The surface we are looking at belongs to a SnoaL-like domain-containing protein from Actinomycetes. Our minibinder, 81 residues long, covered a patch where the target's strands meet a helix, with aromatic and small side chains in the middle and charged ones around the rim. Every structure and binding outcome here was computed, and none was measured.

The target sequence: MTTTATPVLARWFEYMDSDDPDRVLTMITDDFVMSVQFSRGGGASTEFVGDRAALIGYLAQREKSTLVHHLDAGAVVDGHELVLGRTTRDGAFEASFNASAQVDADGRVRRLLIARTPELSFAR

The starting binder: DDDADDPFPGRVLTFEGLQALVRQFAAAEPNSEESAYAFFNLYSYVRRLLRRAAGTLSPEERAEAERLLREMDASIERKRR

Backbone model:
């Protein structure tokens, strides 16, 4: 699978995995909101919901990431980028995730939904 | 008046809900992805609580929420300098 199907989400995760993740702030609208459903496995999960200011807070709290996001499949439907991906840490599987981004006419993300779980791998 | 079309159609905002998110943040492993997301969620919640539901808080609860927000703002400022 190539990464060209969802260019905005590809750039988002490129920035998030980089040494300067603050660049994602250039990619969002003023009314940006995101949600992350974060499963730890075993039936334990939490939802994190926030706006642009919360993302600034997240970036400030976040240590340099040791995760790598791999976008395994994607599609674009009606101005939305949809991704199936996975994360690795030190080359080892960490989690599977879905990401959905609503992209406005200027190519900026207005809404971002991420669901993440360590309990299912799509690897063959 | 402001935010009549709130993009956060979630739960009723309460001081008890804020306290639960403080415990969630405190329980997360330091310097983890979970900790960063817990901060994200707590920061979003306390700001919304004070903006939309401050009238439901006792003076003591409001003062504590405002103190927490100031601490979180300071943490952000310190880390981005």
């Amino acid at each position: 699978m190539t990464t060209t199907a969802t260019p905005v989400l590809a750039r988002w995760f490129e920035y998030m995995d980089s040494d300067d993740p603050d660049r994602v702030l250039t990619m969002i609208t003023d009314d940006f909101v995101m949600s992350v459903q974060f499963s730890r496995g075993g039936g334990a999960s939490t939802e994190f919901v926030g706006d642009r200011a919360a993302l600034i807070g997240y970036l400030a709290q976040r240590e340099k990431s040791t995760l790598v996001h791999h976008l395994d499949a994607g599609a674009v439907v009606d101005g939305h980028e949809l991704v199936l991906g996975r994360t690795t840490r030190d080359g080892a599987f960490e989690a599977s995730f879905n990401a959905s981004a609503q992209v406005d006419a200027d190519g900026r993300v207005r809404r971002l939904l991420i669901a993440r779980t360590p309990e299912l791998s799509f690897a063959r | 008046d402001d935010d009549a079309d709130d993009p956060f159609p979630g739960r009723v905002l309460t001081f008890e809900g804020l306290q639960a998110l403080v415990r969630q943040f405190a329980a997360a492993e330091p310097n983890s992805e979970e900790s960063a997301y817990a901060f994200f969620n707590l920061y979003s919640y306390v700001r919304r609580l004070l903006r939309r539901a401050a009238g439901t808080l006792s003076p003591e609860e409001r003062a504590e929420a405002e103190r927490l927000l100031r601490e979180m703002d300071a943490s952000i400022e310190r880390k981005r300098r």

Each step made substitutions in the running best, initially this starting binder, and was judged against it.

We began with Q24A, and computed binding went down. Q24, on the binder's first helix, had only grazed target T46 and F48, yet with alanine there the binder could not be placed reliably. So light a contact does not readily explain the loss.

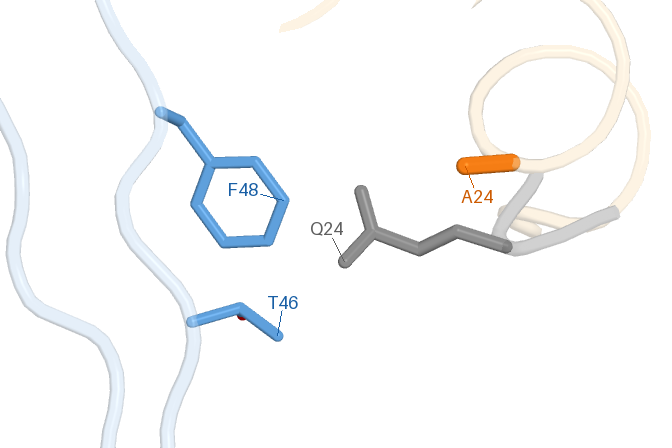
Q24A overlaid on the earlier pose near target T46 and F48, with the old side chain gray, the new one orange and target residues blue. These views use one predicted model apiece and draw its polar contacts as dashes; the description keeps to bonds found in a majority of the models.

Y43M, on the binder's second helix, underperformed in silico. The tyrosine had rested against target A53 and A54, and the methionine variant had no dependable binding geometry. A broad ring may cover those small alanines better than a flexible chain can.

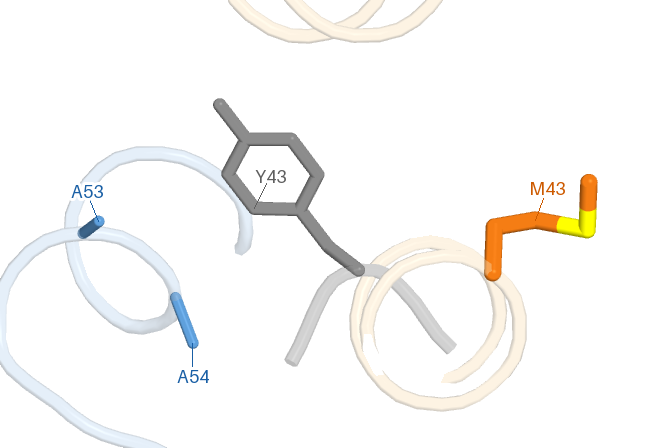
Y43M overlaid on the earlier pose, beside target A53 and A54.

At the same position, Y43A was predicted to be damaging. Alanine removed the ring that had lain on target A53 and A54, and the complex again became uncertain. With both replacements faring poorly, we can infer that simply being nonpolar was not enough here.

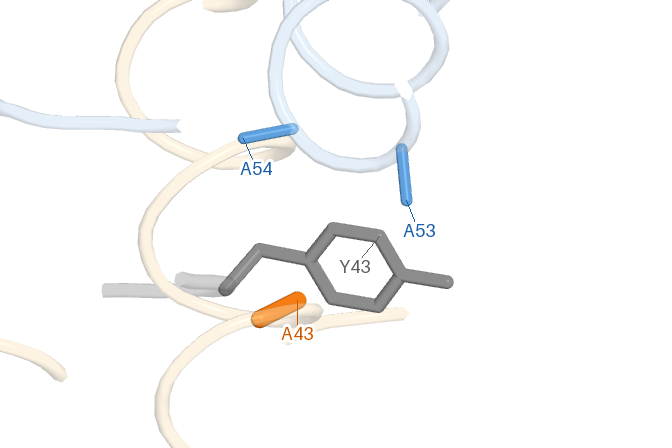
Y43A overlaid on the earlier pose, with target A53 and A54.

With I76H, on the binder's third helix, predicted affinity decreased. Isoleucine had sat against target G57 and A60, whereas histidine left the binder's placement in doubt. That shallow, nonpolar stretch of helix probably suits a hydrocarbon better than a polar ring.

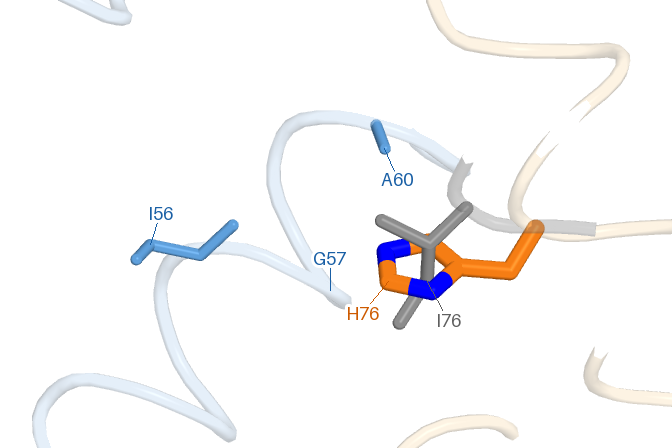
I76H facing target I56, G57 and A60.

Next came N41F, which was predicted to diminish binding. From the second helix, N41 had hydrogen-bonded to the backbone of target E47 and V49 while leaning on target F48. Phenylalanine cannot make those bonds, which may be why no convincing complex emerged.

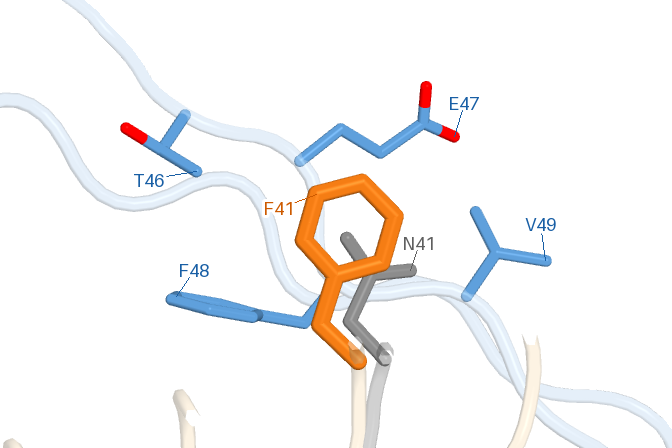
N41F alongside target T46, E47, F48 and V49.

Q24Y sent computed binding down. Glutamine's light touch on target T46 and F48 gave way to an unsettled placement of the binder. Since both a smaller and a larger residue had lost out, glutamine's slender, polar shape may have mattered. The starting design remained the running best.

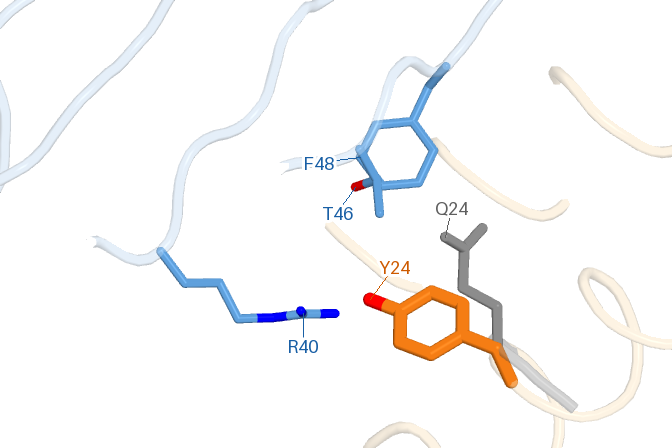
Q24Y overlaid on the earlier pose, near target R40, T46 and F48.

N31G, in the loop before the binder's second helix, was predicted to boost binding greatly. Asparagine had pressed against target E63, while glycine hardly reached it, so added contact was not the explanation. Glycine can adopt backbone angles that other residues find costly, and it may have eased the turn or removed an awkward encounter. N31G was carried forward.

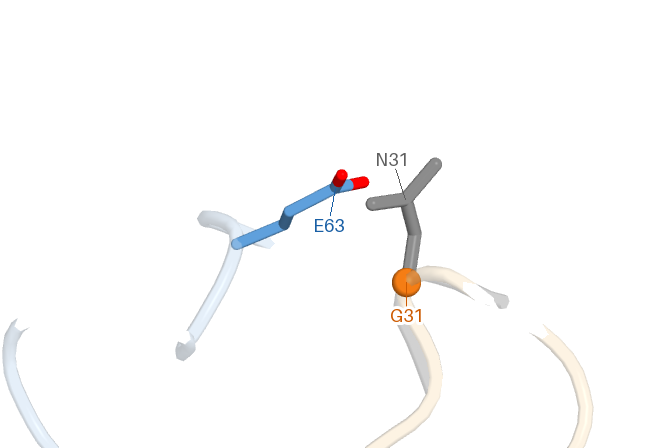
N31G next to target E63.

With F40M, predicted affinity increased sharply. This second-helix position lay at the heart of the interface, where phenylalanine had contacted target M34, F48, V49, G50, A54, L55 and Y58. Methionine kept all of these except L55, and elsewhere binder K79 lost a hydrogen bond to target Q61. A flexible chain plausibly fitted this hydrophobic hollow more comfortably than a rigid ring. F40M joined N31G in the running best.

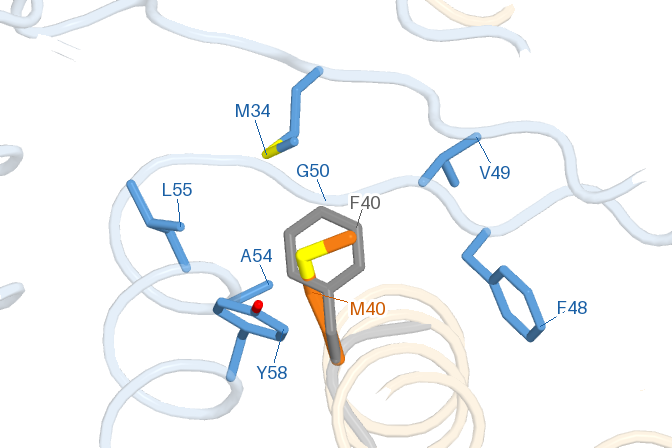
F40M among target M34, F48, V49, G50, A54, L55 and Y58.

F25Y, on the first helix, left computed binding essentially unchanged. Phenylalanine had made no lasting contact with the target, and tyrosine just brushed its Q61. Binder E34 gained contact with target R40 and binder K79 recovered its bond to Q61, but binder N41 lost its bond to the backbone of target E47. These shifts may have offset one another, and the substitution was not kept.

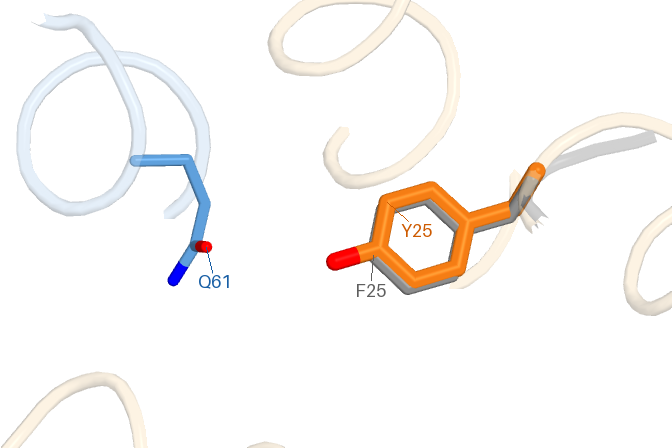
F25Y near target Q61.

R47Y, on the second helix, underperformed the running best in silico. Arginine had formed a salt bridge with target D51, whereas tyrosine found no stable partner. Losing the positive charge opposite that acidic side chain was the likely cost, and R47 stayed.

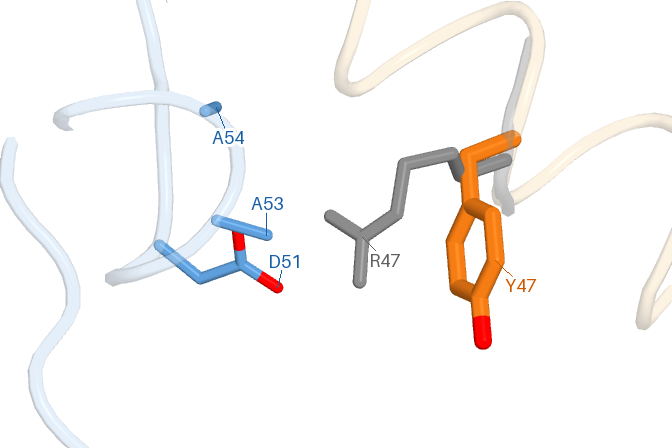
R47Y with target D51, A53 and A54.

The pair A36Y+N41A was predicted to be severely damaging. On the second helix, A36 had nestled against target Y58, Q61 and R62, and N41 had bonded to the backbone of target E47 and V49. The variant gave no trustworthy complex. Crowding at the first site or missing hydrogen bonds at the second could have been responsible, and this step alone could not separate them.

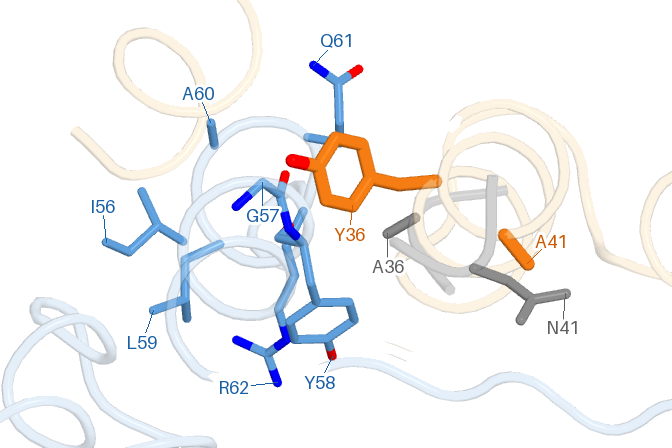
The A36Y+N41A variant overlaid on the earlier pose, with target residues I56 through R62.

K79N, on the third helix, was predicted to be tolerated, with no clear gain. Lysine had lain against target A60, and asparagine preserved that contact while adding a hydrogen bond to its backbone. An extra bond need not help, perhaps because polar groups give up bonds to water to form it. The running best kept its lysine.

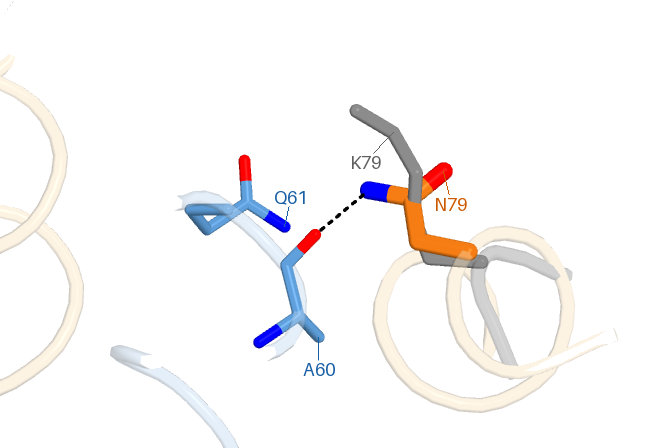
K79N beside target A60 and Q61.

Predicted affinity decreased with P7D+R47K. In the binder's opening loop, proline had touched target V33, and aspartate made no consistent contact. Lysine, like arginine, formed the salt bridge to target D51. New contacts from binder E34, S44 and K79, to target R40, V49 and Q61 respectively, did not make up the difference. The lost proline contact is a tempting explanation, but lysine may also have been an imperfect stand-in. Neither substitution was retained.

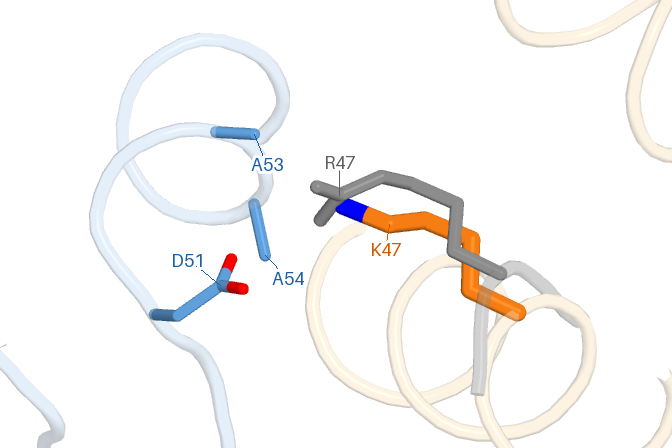
R47K near target D51, A53 and A54.

For D5S+S44A, computed binding went up. In the opening loop, D5 had lacked a steady partner, while serine settled against target D31. On the second helix, S44 had skimmed target V49, G50, D51 and A54, and alanine skimmed the same residues apart from D51.

Other contacts shifted too. Binder A4 now touched target D31 and made a backbone hydrogen bond to target R111, binder P7 moved from target V33 to V49, and binder N41 lost its bond to target E47. Removing a negative charge may have let the loop approach the acidic D31, although neither substitution was tested alone. Both entered the running best.

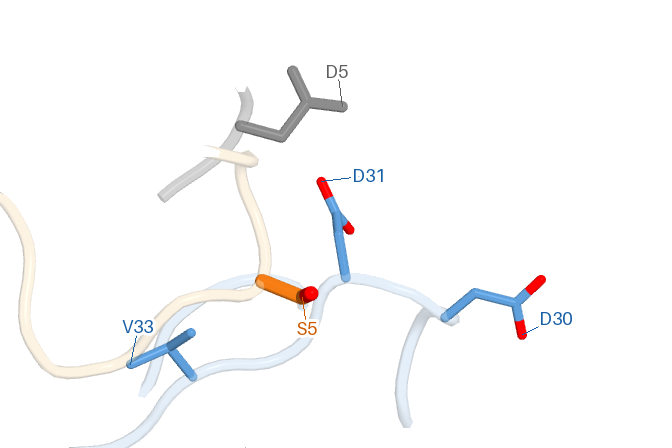
D5S near target D30, D31 and V33, with the old binder overlaid on the new pose.

F8I+A36L was predicted to diminish binding drastically. In the binder's opening loop, F8 had leaned on target V49, while binder A36 had met target Y58, Q61 and R62. With both replaced, no reliable arrangement was found. The loop may have needed its aromatic ring, or branched leucine may have fitted poorly, and the pair was dropped.

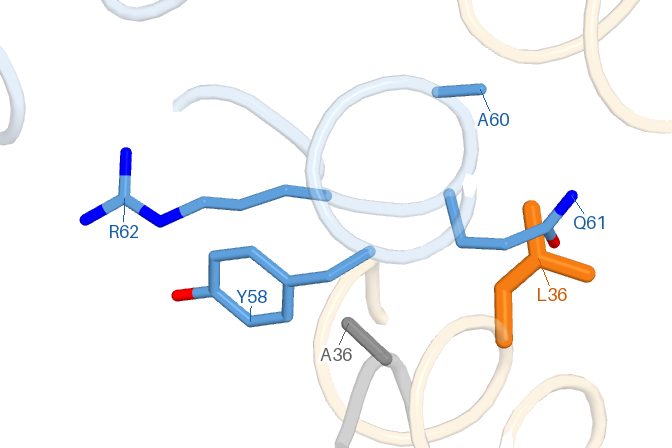
A36L overlaid on the earlier pose, with target Y58, A60, Q61 and R62.

With A36Y on its own, predicted affinity held about level. Tyrosine maintained alanine's contacts with target Y58, Q61 and R62 and added a hydrogen bond to the backbone of target E63, but it was not adopted. Evidently this position could accommodate a large residue. That shifts suspicion toward N41A and F8I in the earlier pairs, though A36Y+N41A was made in a different running best, and leucine need not behave like tyrosine.

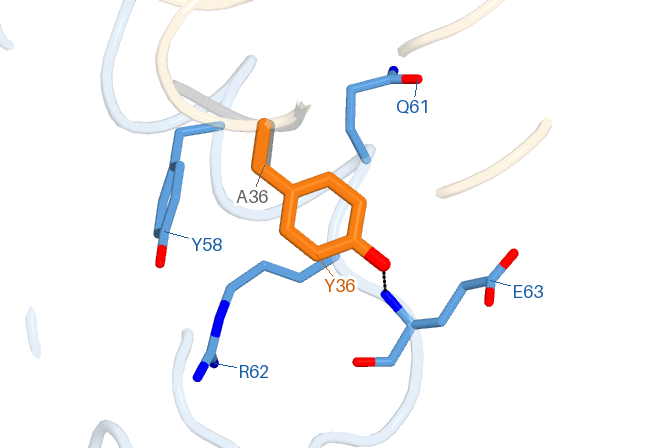
A36Y beside target Y58, Q61, R62 and E63.

The best design overall therefore carried D5S+N31G+F40M+S44A. It far outperformed the start in silico, and its interface was predicted with confidence.

Its sequence: DDDASDPFPGRVLTFEGLQALVRQFAAAEPGSEESAYAFMNLYAYVRRLLRRAAGTLSPEERAEAERLLREMDASIERKRR

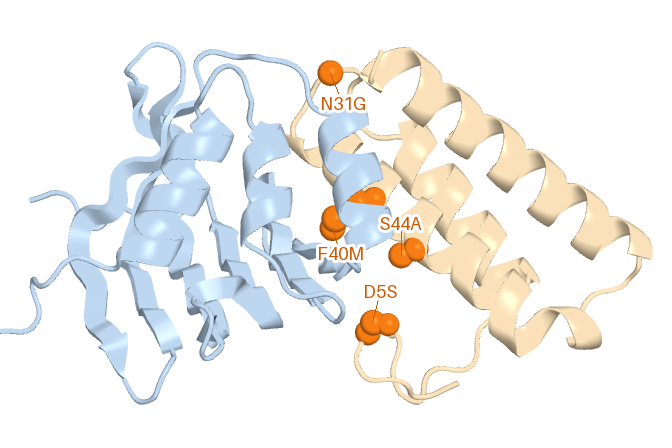
The whole final complex, with the target pale blue, the binder pale orange and the side chains that differ from the start as orange spheres.

So what did this target want from a binder? The predictions favored a second helix with flexible, hydrophobic M40 in the hollow by target F48 and Y58, aromatic Y43 over the target's alanines, and the amide of N41 bonded to the target's strand backbone. Binder Y37 and F39 added aromatic packing, though neither was varied. On the binder's other helices, the predictions preferred nonpolar I76 against target G57 and A60, and Q24 beside target F48.

Around the rim, the modelled interface paired opposite charges. Binder R47 and R48 met target D51, binder R11 and R80 met target E47 and D22, and binder E33 and E34 met target R62 and R40. Of these, only R47 was probed. The predictions also favored glycine at binder position 31, and S5 together with A44.

As for what to avoid, the predictions argued against removing the binder's ring at 43, its amide at 24 or 41, or its charge at 47, and against histidine at 76. More tentatively, they favored leaving binder P7 and F8 alone. Extra hydrogen bonds from binder positions 36 and 79 brought no clear computed benefit, while the largest predicted gains came from smaller or more flexible residues at 31 and 40.